Researcher: The target is a glutaredoxin family protein from Nitrospirota: MVLRRKRVVRVTFYLKEGCWICDATQEMINGLMVKYDLKVTKVHIDSSDELYEMYRFDIPVLEFRDGSTLHGHIRKKDLLKKFEENKE

The starting minibinder is: NEEAEEAAAEELMDPGLTPLERARAIRMQVPRLRMRALRRAKRDGLSREETKALFRRRIRRMKARLSPKARRVAEDQARRMFRDIDHEFQ

Co-folded model of the target and the binder:
């Protein structure tokens, strides 16, 4: 019997269309929603010249409430650690 | 202009910023410093290494105004964008 709600984790996900690694990261995040209440905000870096310049070589970028980030080929273990550090 | 860069760096430590807001602002400032270095490199005919040195100096000055945690954000972003200068000289 589940008596407690999942803890919330807020993530900003910087990506662009046609990014193969971004798609893989999205699939990994989707698989973890059964374990965490993930509030994912997607930001397409093509929407702003500054975002594109900042992240064009680093996408996918996941940004957490504590200001930390994960970049590129994100491993599941590193993602889970960030979720535990940023659950509310 | 160095004075404008220093003023922008000081605003990054505004106590009204949340940790996320500060980190975002710091990460946004780094590409601005890189673009200034690249524009000067094009104008003055600087080498790849001179351009990297200029970017490194500007990052060092910005970091001097930041708390230890904020410095790490700047360092991480600068390290990633330092590699990007090599792409501009390919």
């Amino acid at each position: 019997m589940v008596l407690r709600r999942k803890r919330v984790v807020r993530v900003t996900f910087y990506l662009k269309e046609g990014c193969w690694i971004c798609d893989a990261t999205q699939e990994m995040i989707n698989g973890l929603m059964v374990k965490y209440d993930l509030k994912v905000t997607k930001v397409h870096i093509d929407s702003s010249d500054e975002l594109y310049e900042m992240y064009r070589f680093d996408i996918p970028v996941l940004e957490f409430r504590d200001g930390s980030t994960l970049h590129g080929h994100i491993r599941k273990k590193d993602l889970l650690k960030k979720f535990e550090e940023n659950k509310e | 202009n160095e004075e404008a860069e220093e003023a922008a760096a000081e605003e990054l430590m505004d106590p009204g910023l949340t940790p996320l807001e500060r980190a975002r602002a710091i990460r946004m400032q780094v590409p601005r410093l890189r673009m200034r270095a690249l524009r000067r490199a094009k104008r003055d005919g600087l080498s790849r290494e001179e351009t990297k040195a200029l970017f490194r100096r500007r990052i060092r000055r910005m970091k001097a105004r930041l708390s230890p945690k904020a410095r790490r954000v700047a360092e991480d972003q600068a390290r990633r964008m330092f590699r990007d200068i090599d792409h501009e000289f390919q």

Modeller: All structures and binding effects here are computed, not measured.

Researcher: What happens with R to Y at position 24 and E to R at position 88?

Modeller: Binder R24 hydrogen-bonds to target T12 and forms a salt bridge with E63, while binder E88 pairs with target R56. The calculation strongly disfavors this mutant and finds no reliable pose. Both charge pairs are removed and an arginine would face R56, so either substitution could be responsible.

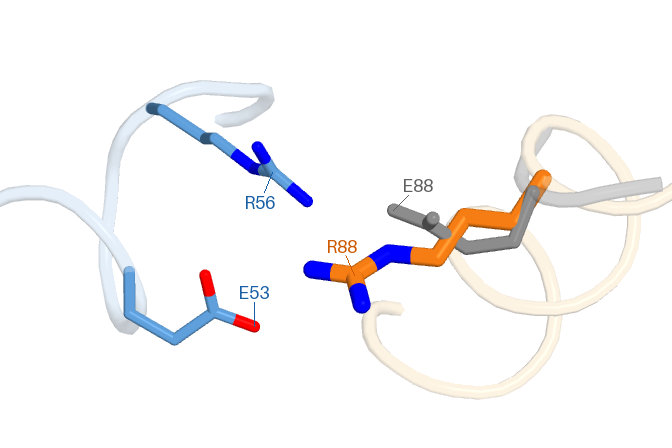
E to R at position 88 near target E53 and R56, overlaid on the parent's pose, with the old side chain gray, the new one orange and target residues blue. The close-ups each come from a single predicted structure, whose polar contacts are dashed; a bond that most other predictions lack is treated as absent in the text.

Researcher: And R to Y at position 34?

Modeller: Binder R34 makes a salt bridge with target E53 but also lies near the like-charged R56. The mutant is expected to be a weaker binder, and its placement is uncertain. In this parent, the attraction to E53 may outweigh the repulsion.

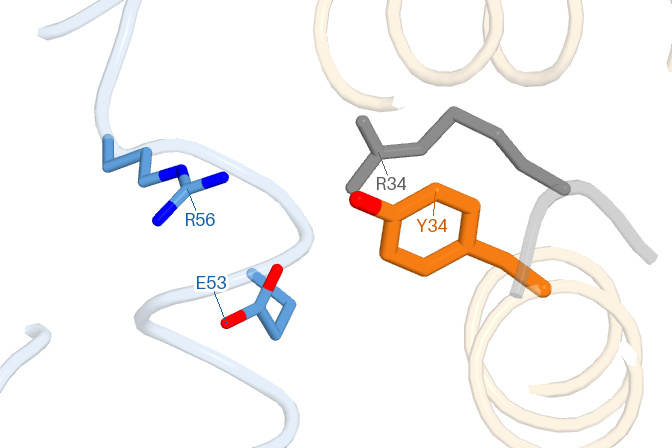
R to Y at position 34, with target E53 and R56.

Researcher: What about R to Q at position 24 with M to R at position 28?

Modeller: R24 engages target T12 and E63, and M28, a turn along the second helix, rests against target E50 and M54. Much weaker binding is expected, with no dependable pose. Glutamine cannot replace a salt bridge, and arginine may suit M54 poorly, though the effects are not separated.

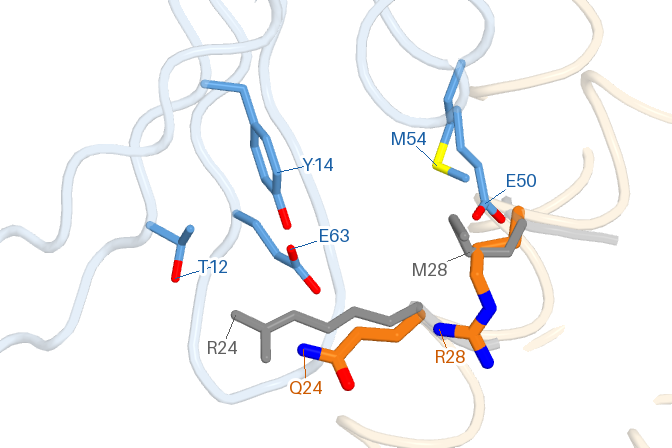
R to Q at position 24 and M to R at position 28, with target T12, Y14, E50, M54 and E63.

Researcher: Suppose we change M to R at position 35 and R to G at position 83?

Modeller: M35 has no lasting target contact, while R83, in the fourth helix, pairs with target D58. This pair is heavily disfavored by the calculation, and the pose is unresolved. Glycine may loosen the helix, or the added arginine may be to blame.

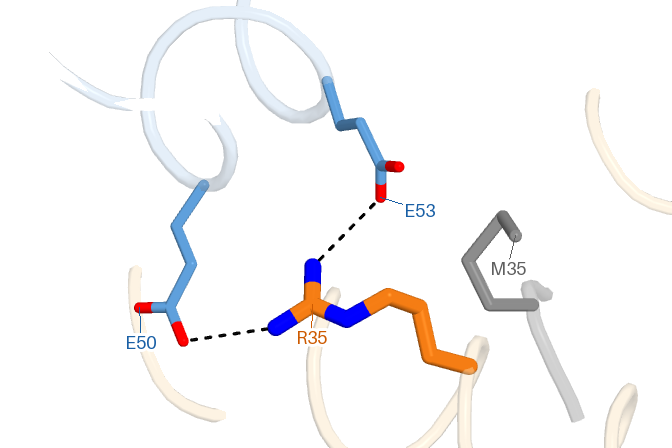
M to R at position 35, with target E50 and E53.

Researcher: How does D to N at position 84 fare?

Modeller: Binder D84 lies against target F57. The calculation is essentially indifferent, so the parent stays. Asparagine, similar in shape, keeps that contact. Elsewhere, binder R24 gains a hydrogen bond to target Y14 and binder Q77 loses one to the M54 backbone.

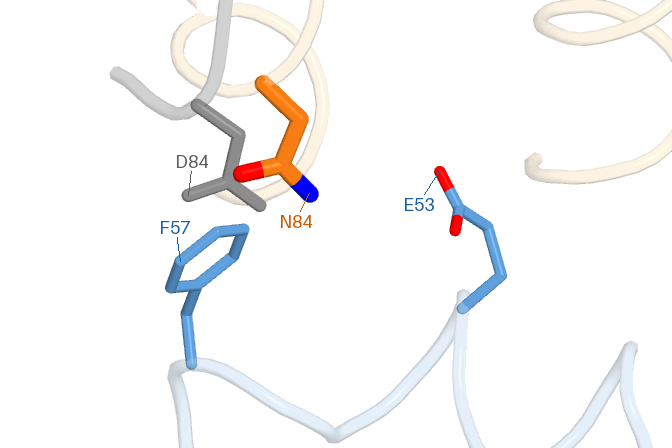
D to N at position 84, with target E53 and F57.

Researcher: And R to N at position 83 with D to H at position 84?

Modeller: These replace the partners of target D58 and F57, respectively. The mutant is favored by the calculation and becomes the parent. N83 makes no steady contact, so that salt bridge is dispensable here. H84 still meets F57, where a ring may fit better than a carboxylate, but neither substitution can take sole credit.

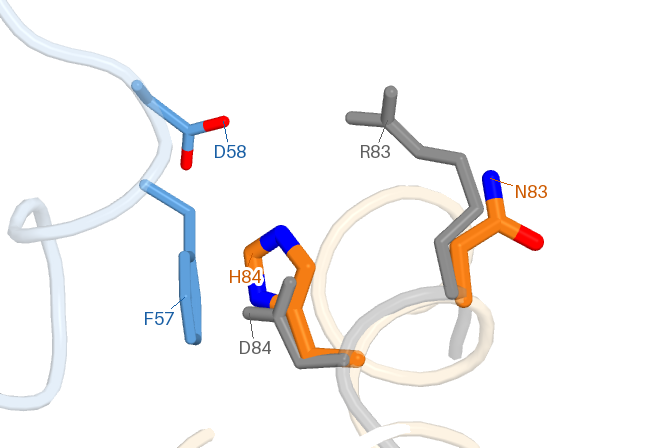
R to N at position 83 and D to H at position 84, with target F57 and D58.

Researcher: What of L to F at position 20 and M to A at position 28?

Modeller: L20 sits against target E63 and R65, and M28 against E50 and M54. We should expect a far weaker binder, with no trustworthy pose. Phenylalanine may crowd one site, while alanine may leave a gap at the other.

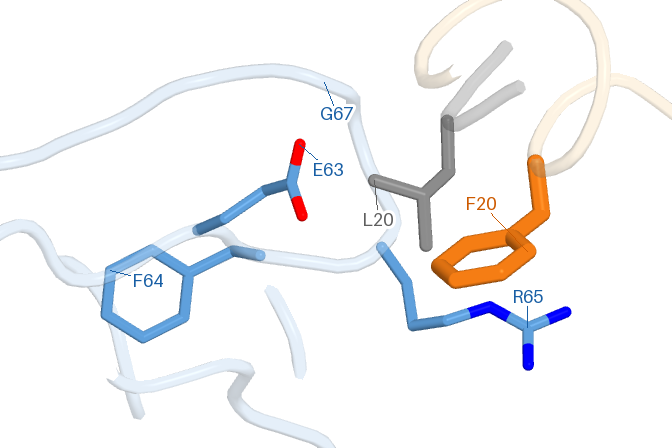
L to F at position 20, with target E63, F64, R65 and G67.

Researcher: How about L to K at position 20 and A to F at position 23?

Modeller: Next to L20's patch on target E63 and R65, binder A23 nestles against target G67. The calculation sharply disfavors the mutant and cannot place it confidently. Lysine would bring positive charge near target R65, and a phenyl ring probably lacks room against the glycine.

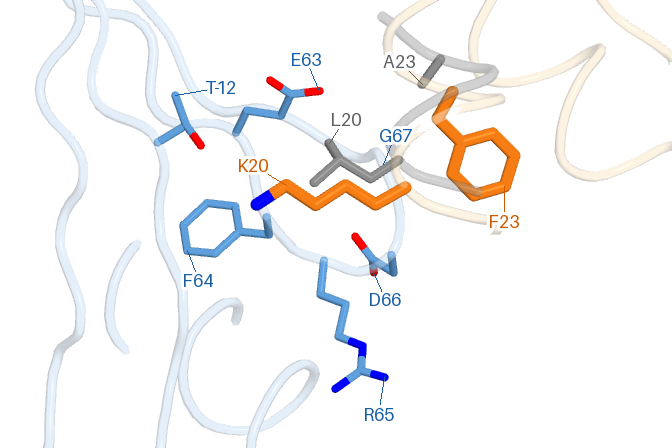
L to K at position 20 and A to F at position 23, with target T12 and E63 through G67.

Researcher: What does R to A at the binder's position 65 do?

Modeller: This third-helix arginine has no steady target contact. Expected binding is about the same, and the substitution is not kept. Alanine also stays clear of the target, which likely explains the indifference.

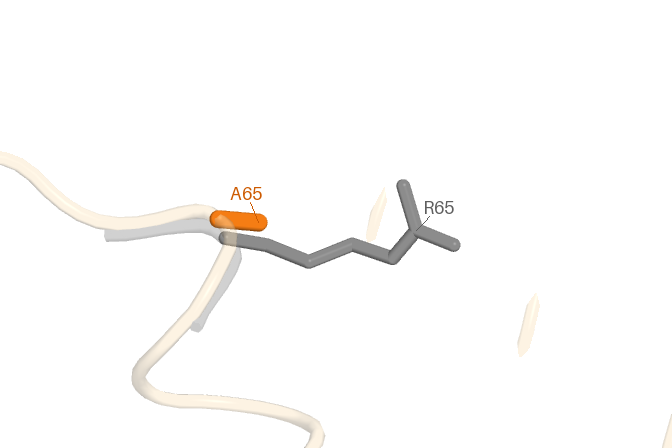
R to A at binder position 65, with no target residue close enough to draw.

Researcher: And R to L at position 32 with R to M at position 34?

Modeller: Binder R32 and R34 form salt bridges with target E50 and E53, respectively. The result is expected to be a much weaker binder, without a clear pose. Two hydrophobic side chains would leave this acidic helix short of charged partners, although their separate costs are unknown.

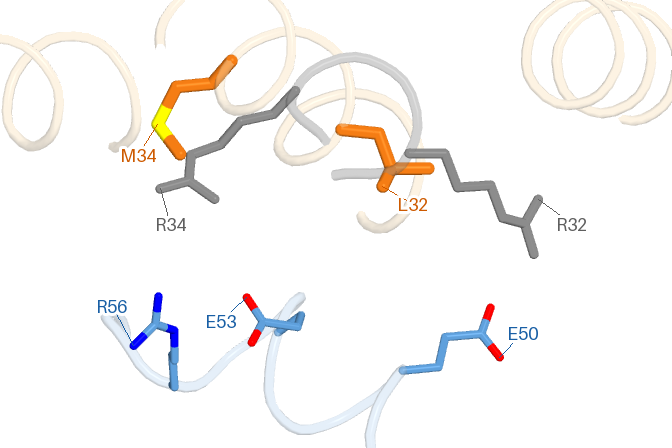
R to L at position 32 and R to M at position 34, with target E50, E53 and R56.

Researcher: What about R to Y at position 24 and R to K at position 27?

Modeller: Both arginines pair with target E63. R24 also hydrogen-bonds to T12 and Y14, and R27 to Y55 and the G67 backbone. The mutant is strongly disfavored by the calculation, leaving no credible pose. Tyrosine loses the charge, and lysine probably cannot reproduce arginine's spread of hydrogen bonds.

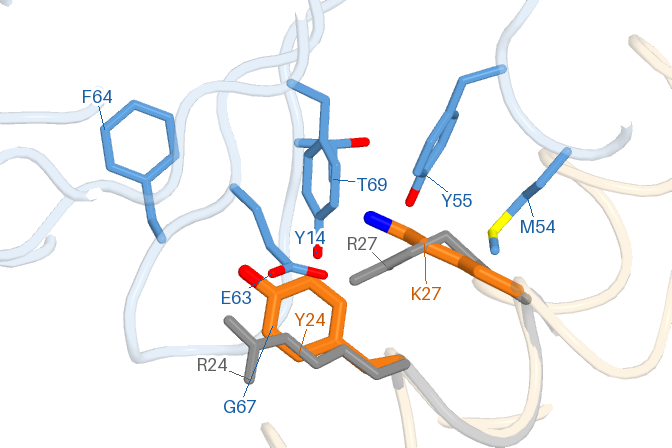
R to Y at position 24 and R to K at position 27, overlaid on the parent's pose, with target Y14, M54, Y55, E63, F64, G67 and T69.

Researcher: And R to A at position 27 alone?

Modeller: R27 links target Y55, E63 and G67. Without it, binding is expected to be far weaker, and no firm pose emerges. Alanine can make none of those side-chain bonds, which suggests that R27 is an anchor.

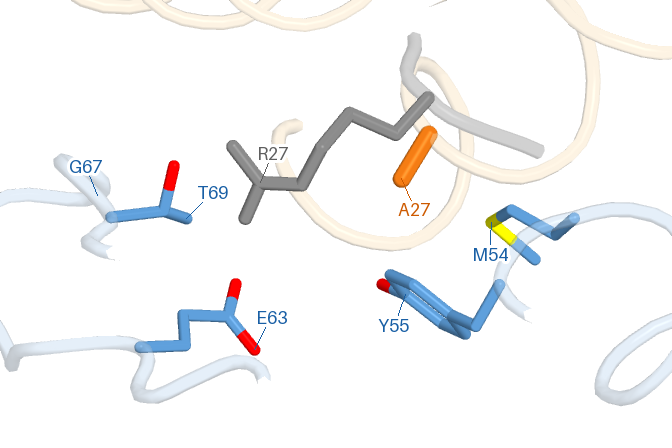
R to A at position 27, with target M54, Y55, E63, G67 and T69.

Researcher: What follows from R to Y at position 34 with Q to E at position 77?

Modeller: R34 still pairs with target E53, and Q77 hydrogen-bonds to the backbone of target M54. The calculation disfavors this by a wide margin, and the pose is doubtful. Besides the lost salt bridge, glutamate cannot donate a hydrogen bond and adds negative charge near an acidic surface.

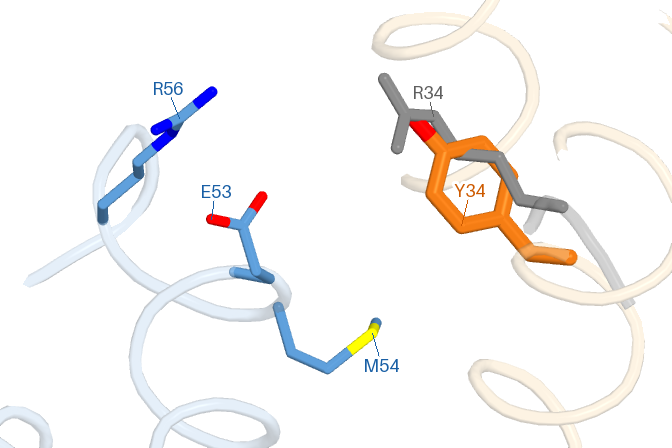
R to Y at position 34, with target E53, M54 and R56.

Researcher: How about L to A at position 12 and P to L at position 31?

Modeller: Binder L12, in the first helix, has no steady target contact, while P31 touches target M54. This mutant is expected to be a much stronger binder and becomes the parent. A12 stays off the interface, but L31 spans target E50, E53 and M54. Binder R27 now also rests on M54, and L20 gains a backbone-to-backbone hydrogen bond with target R65. Leucine plausibly fills more space and regularizes the helix, though its effect is not isolated.

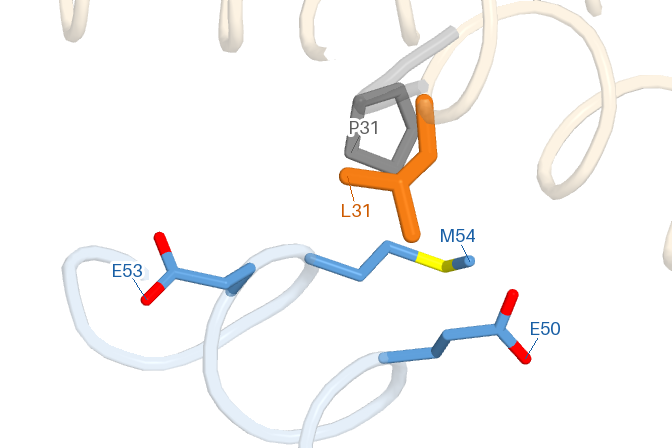
P to L at position 31, with target E50, E53 and M54.

Researcher: And L to F at position 20 with R to Q at position 80?

Modeller: L20 contacts target E63 and R65, while R80 lies against target D58 and H71, hydrogen-bonding to the latter. Far weaker binding is expected, with no settled pose. Phenylalanine may again be too bulky, and glutamine may be too short to reach H71.

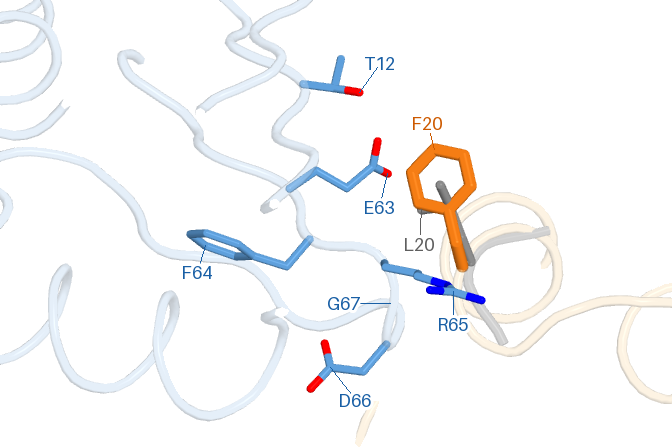
L to F at position 20, overlaid on the parent's pose, with target T12 and E63 through G67.

Researcher: What does R to A at binder position 65 do in this parent?

Modeller: The arginine still has no steady target contact. The calculation shows no real preference, so the parent is retained. Alanine likewise contacts nothing on the target.

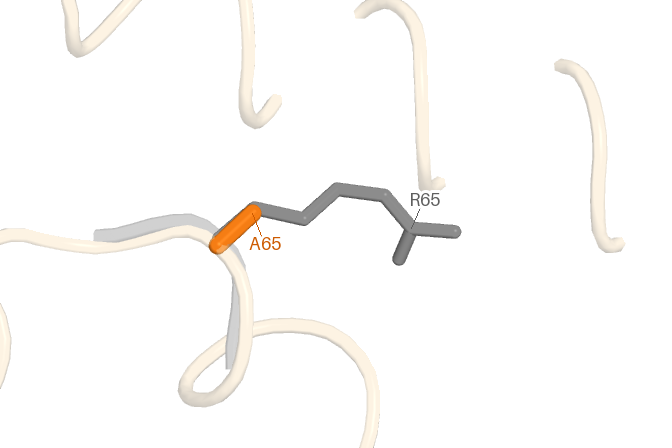
R to A at binder position 65, with no target residue in drawing range.

Researcher: And R to Y at position 34 in this parent?

Modeller: R34 now lacks its salt bridge with target E53 but remains near R56. This time the substitution is favored by the calculation and is kept. Y34 has no steady target contact. Binder H84 gains a hydrogen bond to the E53 backbone, while R27 loses its bond to Y55. With no salt bridge left to sacrifice, removing the charge probably just relieves repulsion, which would explain the reversal.

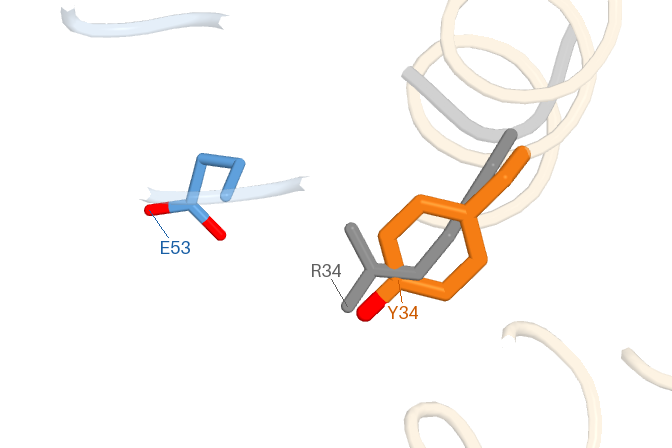
R to Y at position 34, with target E53.

Researcher: Which design comes out best overall?

Modeller: That mutant, carrying A12, L31, Y34, N83 and H84. It has a confidently modelled interface and is expected to be a much stronger binder than the starting design: NEEAEEAAAEEAMDPGLTPLERARAIRMQVLRLYMRALRRAKRDGLSREETKALFRRRIRRMKARLSPKARRVAEDQARRMFNHIDHEFQ

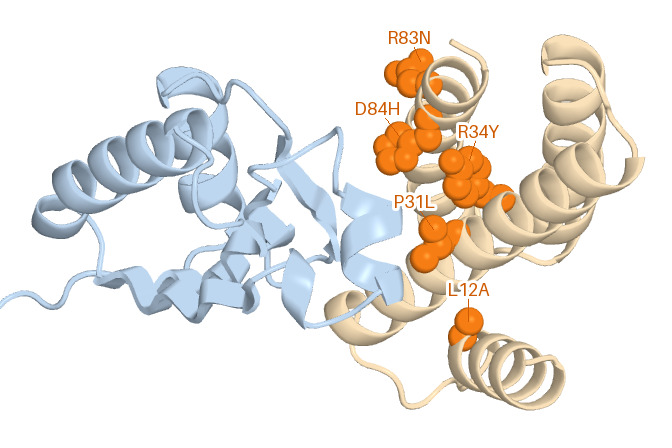
The final complex, with the target pale blue, the binder pale orange and side chains that differ from the start as orange spheres.

Researcher: So what does this target want from a binder?

Modeller: The predictions favor a second helix that combines positive charge with close packing. Arginines at 24 and 27 meet target E63, and another at 32 meets E50. Leucine at 20 and a small residue at 23 fit against the target's E63 to G67 stretch, while methionine at 28 and leucine at 31 cover M54. On the fourth helix, they favor Q77 against target M54, R80 at D58 and H71, histidines at 84 and 87 against F57, and E88 opposite R56.

The clearest thing to avoid is stripping the side chain from R27. Paired substitutions also caution against replacing R24, adding bulk at 20 or 23, or placing glycine at 83 or acid at 77. At position 34, the predictions favor giving up the positive charge only once it no longer pairs with target E53.